# Shaping a minibinder for a copper(I)-binding protein

The target, a copper(I)-binding protein from Gracilimonas mengyeensis: MIVGLTIGYTFVACSQEEKLPDVMPTLSGPEEWVRPAVKAGTSAAYFNYINELTIADTLLGVESMMAGITQVHESFKDADGMMAMKHKENVRVPAGDTLRFTQGGLHIMLMQLNEDLTEGDSVEVQLQFRQAGTFTKRLPVTSGSQ

The starting binder, 82 residues long: MKIKDFKFKTKKDKKNAKKVLKAAEKVAKKKGYEMVHMQPNRPGEFDPNKKSKAYIRDKKHDIWLAVAVIDGKAKVVPPLPQ

Backbone model:
Amino acid sequence: MIVGLTIGYTFVACSQEEKLPDVMPTLSGPEEWVRPAVKAGTSAAYFNYINELTIADTLLGVESMMAGITQVHESFKDADGMMAMKHKENVRVPAGDTLRFTQGGLHIMLMQLNEDLTEGDSVEVQLQFRQAGTFTKRLPVTSGSQ
Amino acid sequence: MKIKDFKFKTKKDKKNAKKVLKAAEKVAKKKGYEMVHMQPNRPGEFDPNKKSKAYIRDKKHDIWLAVAVIDGKAKVVPPLPQ
């Protein structure tokens, strides 16, 4: 990272390049993960999906073999200040756009888990898109330190 | 969902589950929500100190809340760990 800044007075017109990676080092923890949880309990999955098509797509549903109920939810604070979630049956993704599952936003709820999810495990989630079809995402189970 | 549909490790877990169910039903009735399911902290365990809870929802708008029993009182709690 700092290699080009030291002794190397290799001054190029753009020595301070704005081509830093788009990766933002703002949060500790992984960008793609599933919360640890116990059998019969609830977990959530977080990751990004890029619609690489030249047309808009729609997420129609989600599934996982690890859960009795799998749904897209969106977290919000209601008018009384209570933390709540809304089930999102369909989610539109414009062409070339990114569908983001993040803490405090959209996420995939995994409920009635079929087994414990322990750090180091992997979980598969299937996303059913109208145009792209089924996309399978494999996610690490981790604490996701914030 | 009914208490007898669950297997409990201890009588205390069953008693705790009844408390969570009653708390959730009370909050649901007050808000016009319906009971969805109870979430144990482990199979057969309902320990109030380990985030056992129940989910209720507004059927019309599919909005979900979680209810737990904290210090003997019904409380709306975050649906996911913070």
């Amino acid at each position: 990272m700092i290699v080009g800044l030291t002794i190397g007075y290799t001054f190029v017109a753009c020595s301070q390049e704005e081509k830093l990676p788009d990766v933002m080092p703002t949060l500790s923890g992984p960008e793609e993960w599933v919360r640890p949880a116990v059998k019969a309990g609830t977990s959530a999955a977080y990751f990004n999906y890029i619609n690489e098509l030249t047309i808009a797509d729609t997420l129609l549903g989600v599934e996982s073999m690890m859960a009795g109920i799998t749904q897209v939810h969106e977290s919000f604070k209601d008018a009384d200040g209570m933390m709540a979630m809304k089930h999102k049956e369909n989610v539109r993704v414009p062409a070339g756009d990114t569908l983001r599952f993040t803490q405090g936003g959209l996420h995939i709820m995994l409920m009635q888990l079929n087994e414990d999810l322990t750090e180091g495990d992997s979980v598969e989630v299937q996303l059913q898109f109208r145009q792209a079809g089924t996309f399978t995402k494999r996610l690490p189970v981790t604490s996701g330190s914030q | 969902m009914k208490i007898k549909d669950f297997k409990f490790k201890t009588k205390k877990d069953k008693k705790n589950a009844k408390k969570v169910l009653k708390a959730a039903e009370k909050v649901a009735k007050k808000k016009g929500y319906e009971m969805v399911h109870m979430q144990p902290n482990r199979p057969g365990e309902f320990d109030p100190n380990k985030k056992s809870k129940a989910y209720i929802r507004d059927k019309k708008h599919d909005i979900w809340l979680a209810v737990a029993v904290i210090d003997g009182k019904a409380k709306v709690v975050p649906p996911l760990p913070q």

The target site consists mostly of strands. It offers methionines (M82, M83, M85, M109, M111), rings (H73, F76, H87, H107) and polar or charged groups (T42, D78, K86, Q112). Structures and outcomes here are computed, not measured: each verdict rests on a predicted complex and how its interface scores.

All changes are made in the binder. Each trial is compared with the working design, the best so far.

## Trial 1

What does H37→T do in the binder's first strand?

Result: The modelled interaction is about as strong as before, and the change is not kept. H37 only grazes target Q112, whereas threonine hydrogen-bonds to the backbone of target A40. Binder F6 gains packing, but binder Q39 loses contacts with target G41 and T42, so the shifts may cancel.

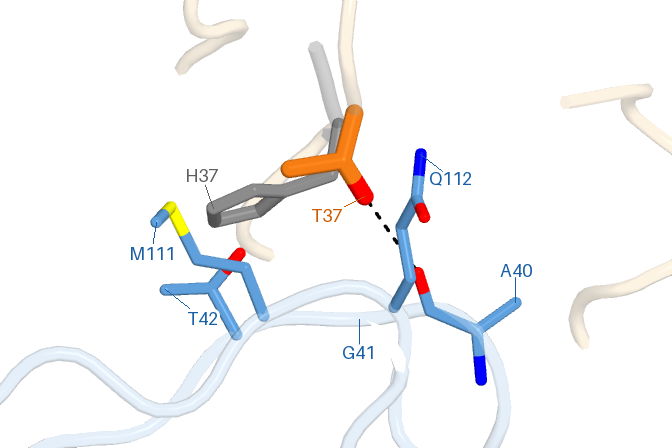
H37→T near target A40, T42 and Q112, with the old side chain gray, the new one orange and target residues blue. The close-ups each come from a single predicted structure, whose polar contacts are dashed; the text goes by what most predictions agree on, which may be fewer bonds.

## Trial 2

How does the binder fare with Y55→E + W64→L, in its second and third strands?

Result: It is predicted to bind worse, and both changes are dropped. W64 had packed against target H73, M85 and M111, while Y55 lightly touched T42, M85 and M109. The variant cannot be placed reliably. Losing aromatic bulk beside these methionines is a plausible cause, but neither change can be singled out.

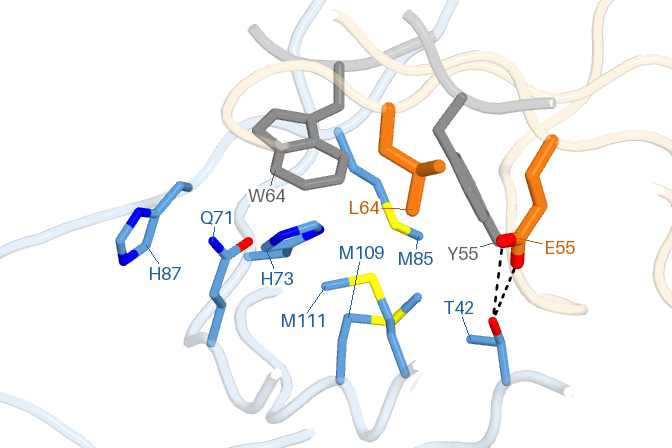
Y55→E + W64→L near target T42, H73, M85, M109 and M111.

## Trial 3

What about W64→Q alone?

Result: The modelled interaction gets far weaker, with no dependable binding arrangement, so W64 stays. Polar glutamine probably cannot replace the broad ring that covers target H73, M85 and M111.

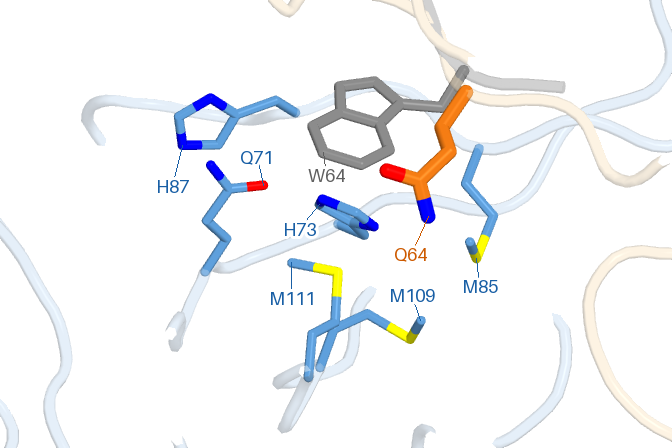
W64→Q near target H73, M85 and M111.

## Trial 4

What follows from V76→R in the fourth strand?

Result: The variant is superior by the score and becomes the working design. Valine only packs against target M82. Arginine keeps that contact, forms a salt bridge with target D78 and hydrogen-bonds to the backbone of M83. Its long chain and polar tip seem to suit this mixed surface.

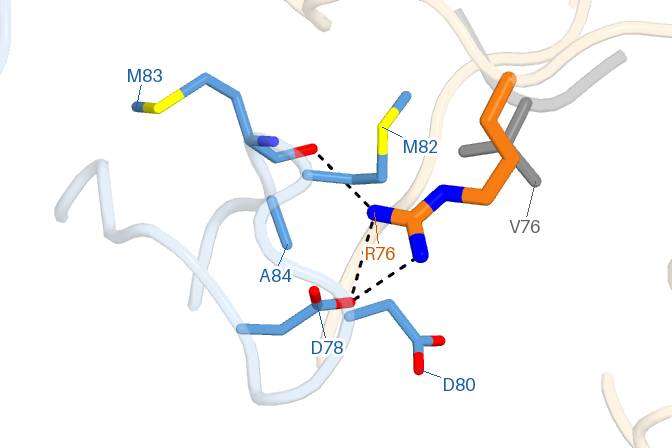
V76→R near target D78, M82 and M83.

## Trial 5

How does Q39→N + P43→N, in the first strand and the following loop, compare?

Result: Predicted binding is better, and both changes are carried forward. N39 keeps the packing and backbone hydrogen bond with target T42 but loses another hydrogen bond to it. N43 gives up proline's contact with target V38. Farther away, binder P81 takes over packing on target A44 and M109 from L80. These contacts do not clearly explain the gain or assign it to either change.

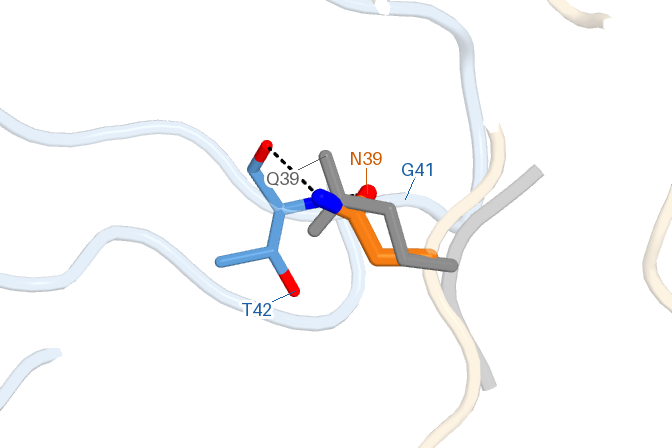
Q39→N beside target G41 and T42.

## Trial 6

What happens with N39→Q + W64→H?

Result: The design is inferior by the score and is set aside. Q39 hardly reaches target T42. H64 retains packing on target H73 and M85 and the backbone pairing with M85, but loses M111. The smaller ring may cover too little, though either change could contribute.

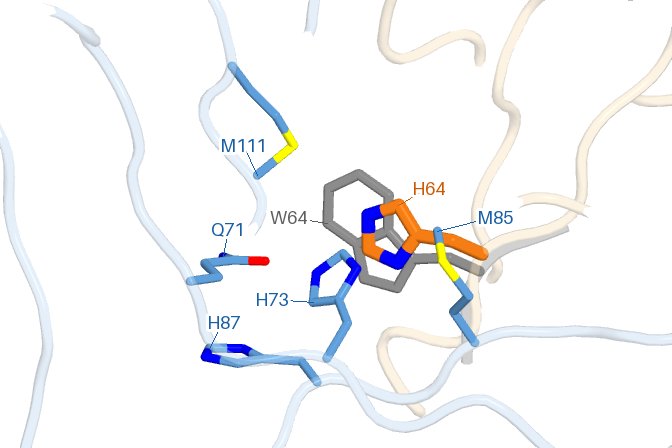
W64→H near target H73, M85 and M111.

## Trial 7

How does the tail loop respond to L80→G + P81→E?

Result: The variant is predicted to bind far worse and is discarded. L80 had packed on target Q103 and H107, and P81 on T42, S43, A44 and M109, with a backbone hydrogen bond to R35. Glycine holds no lasting contact, and glutamate merely brushes R35, Y46 and Q103. Together they remove nonpolar packing and probably loosen the tail.

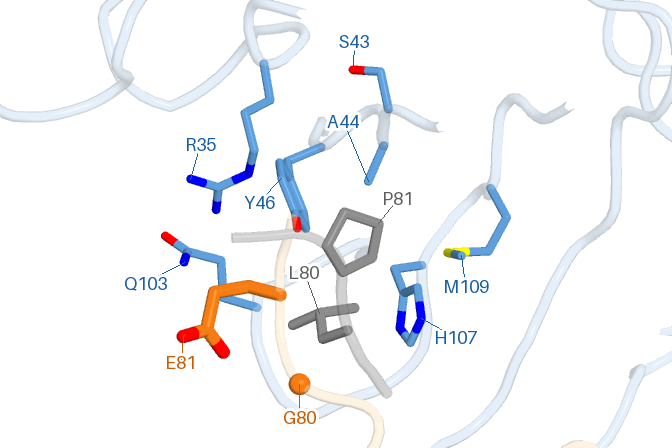
L80→G + P81→E near target R35, A44, Q103, H107 and M109.

## Trial 8

What does N39→Q do by itself?

Result: The score is essentially level, so N39 remains. Glutamine keeps asparagine's contacts with target T42 and adds a hydrogen bond to it. Either amide seems to serve, which points to W64→H as the likely cost in trial 6 and hints that P43→N helped in trial 5.

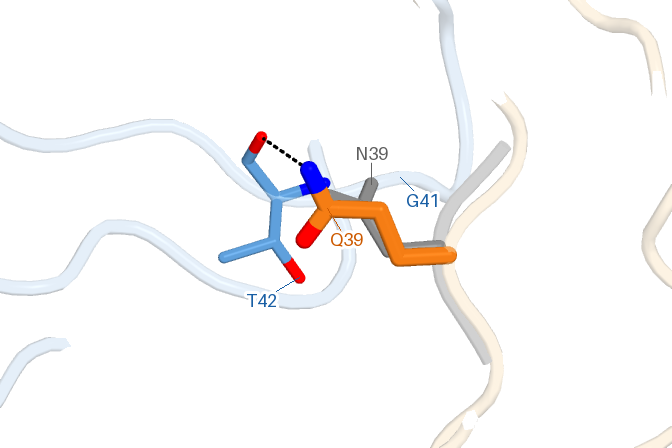
N39→Q beside target G41 and T42.

## Trial 9

What is the effect of R76→P?

Result: The modelled interaction gets weaker, and arginine stays. Proline still packs on target M82 but loses the salt bridges to D78 and D80 and the hydrogen bond to M83's backbone. It cannot donate hydrogen bonds and may also distort the strand.

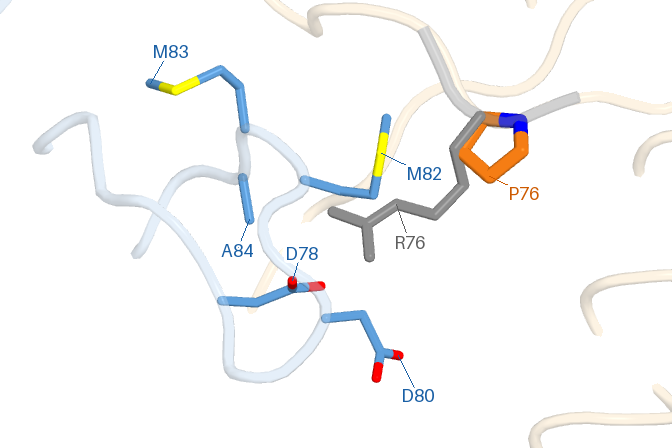
R76→P near target D78, D80, M82 and M83.

## Trial 10

How does D62→Y perform in the third strand?

Result: Predicted binding hardly moves, and the change is not adopted. D62 pairs backbone to backbone with target H87, also packing and hydrogen-bonding there, but sits near the like-charged E89. Tyrosine keeps the backbone pairing, removes that charge and packs on target K86 instead. Binder H61 loses its backbone hydrogen bond to K86, so this looks like an even trade.

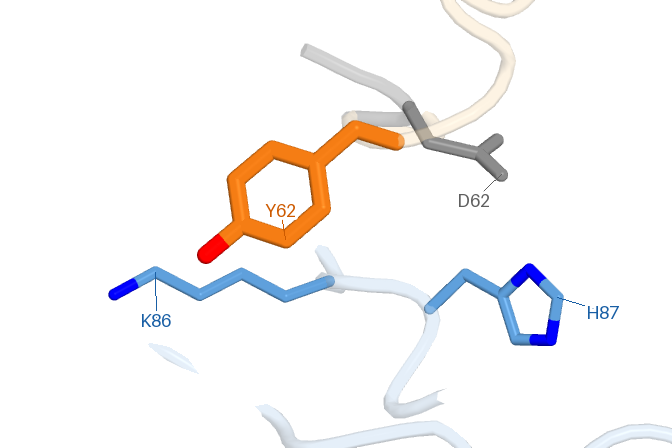
D62→Y beside target K86 and H87.

## Trial 11

What about H61→Y + D62→N, where a loop enters that strand?

Result: The pair is inferior by the score and is dropped. Y61 lacks histidine's backbone hydrogen bond to target K86 and only skims H87. N62 retains just the backbone pairing with H87. Unlike in trial 10, no new packing on K86 offsets the losses, which may explain the difference.

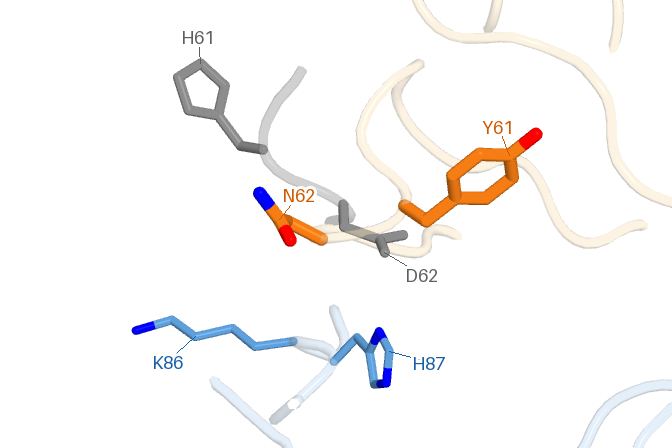
H61→Y + D62→N beside target K86 and H87.

## Trial 12

What comes of F6→E + I63→W, in an early loop and the third strand?

Result: The modelled interaction gets much weaker, and neither change is kept. E6 loses phenylalanine's packing on target A40. W63 still meets target F76 and adds K86, but binder H61 loses its bond to K86 and the tail's contacts shift. Lost packing, added bulk or both could be responsible.

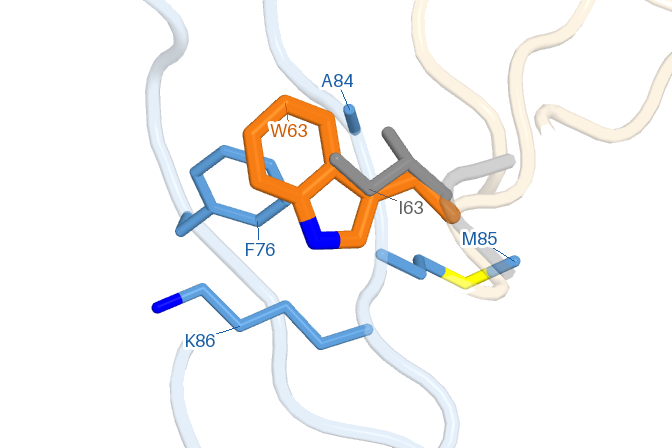
I63→W near target F76 and K86.

## Trial 13

What does H37→T do in the present working design?

Result: It is predicted to bind better and is carried forward. Here H37 hydrogen-bonds to target T42 and the backbone of A40 and packs on Q112. Threonine gives up those bonds but packs on both M111 and Q112. Binder V36 gains a backbone hydrogen bond to Q112, and Y55 gains packing on target M109. The compact residue may let the strands settle more closely. The same change was neutral in trial 1, so context matters.

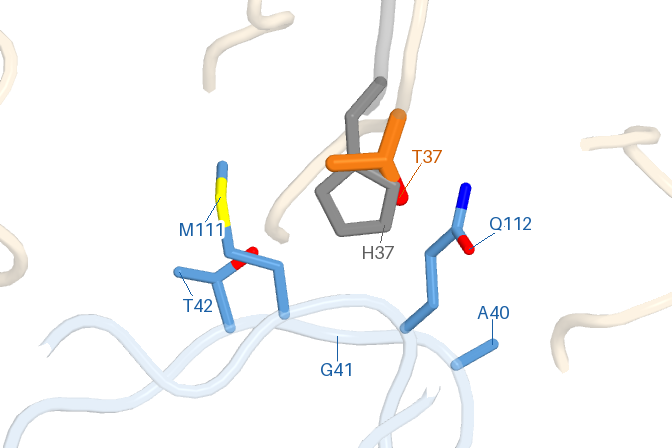
H37→T near target A40, T42, M111 and Q112.

## Trial 14

How does Y55→E fare alone?

Result: The design is far inferior by the score, so Y55 stays. Tyrosine packs on target T42, M85, M109 and M111. Glutamate packs on and hydrogen-bonds to T42 but abandons the methionines, and binder T37 loses its packing too. A charged group seems a poor match for this nonpolar patch.

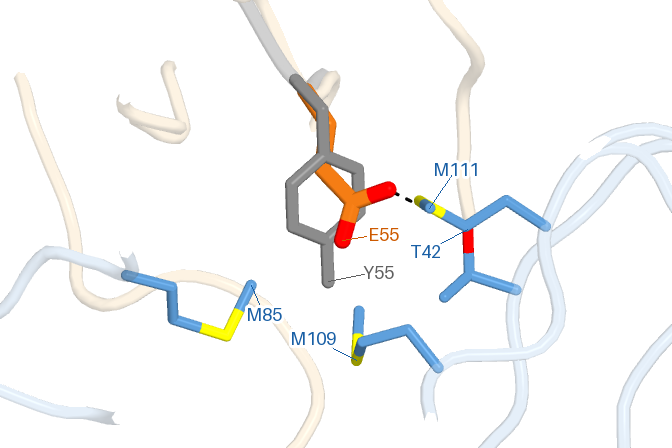
Y55→E near target T42, M85, M109 and M111.

## Trial 15

What does R76→I do?

Result: Predicted binding is worse, and the change is rejected. Isoleucine packs on target M82 but reaches neither D78 nor the backbone of M83. As with valine and proline, nonpolar contact alone appears insufficient.

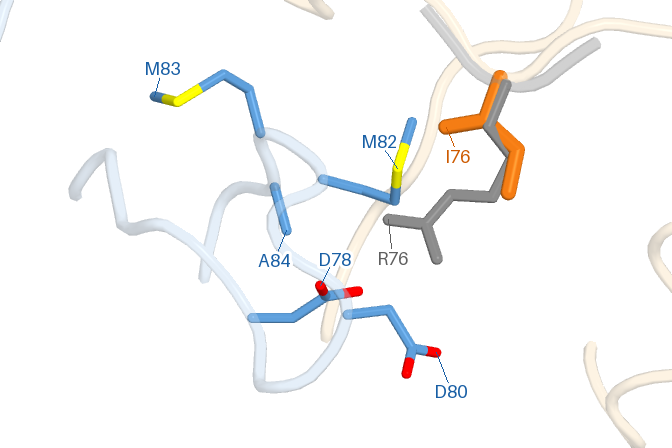
R76→I near target D78, M82 and M83.

## Trial 16

And what does R76→N do?

Result: The modelled interaction is about unchanged, and R76 is retained. Asparagine loses the salt bridge to target D78 but packs on M82 and M83 and keeps the hydrogen bond to M83's backbone. Arginine and asparagine share that bond, while valine, proline and isoleucine lack it, suggesting that it matters more than the charge.

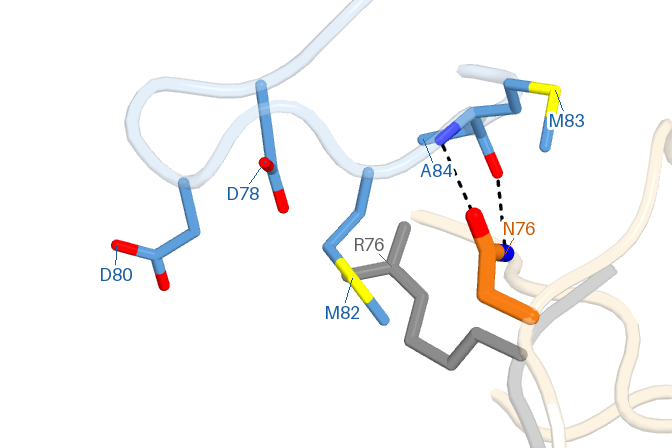
R76→N near target D78, M82 and M83.

## What this target wants

The best design comes from trial 13. It carries H37→T + Q39→N + P43→N + V76→R and is predicted to bind far better than the start, with a confidently modelled interface.

Its sequence: MKIKDFKFKTKKDKKNAKKVLKAAEKVAKKKGYEMVTMNPNRNGEFDPNKKSKAYIRDKKHDIWLAVAVIDGKAKRVPPLPQ

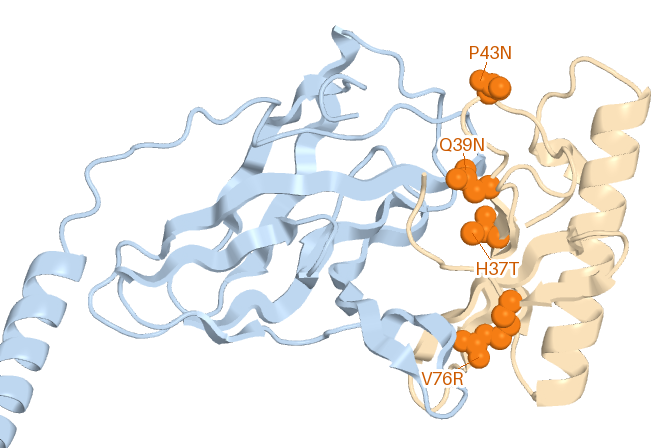
The final complex, with the target pale blue, the binder pale orange and the side chains that differ from the start as orange spheres.

The predictions favor large aromatic residues, binder Y55 and W64, over the target's M85, M109 and M111 patch. Alongside them, binder positions 62 and 64 pair with the backbones of target H87 and M85. Position 76 appears to need a hydrogen-bond donor, arginine or asparagine, for the backbone of target M83.

Threonine suits position 37 once the other retained changes are present. Position 39 accepts either amide beside target T42, and position 62 tolerates aspartate or tyrosine. Binder F6, H61, I63, L80 and P81 are worth keeping, although they were tested only in paired changes.

The predictions argue against a charge at 55, smaller side chains at 64, purely nonpolar residues at 76 and stripping the tail of its packing.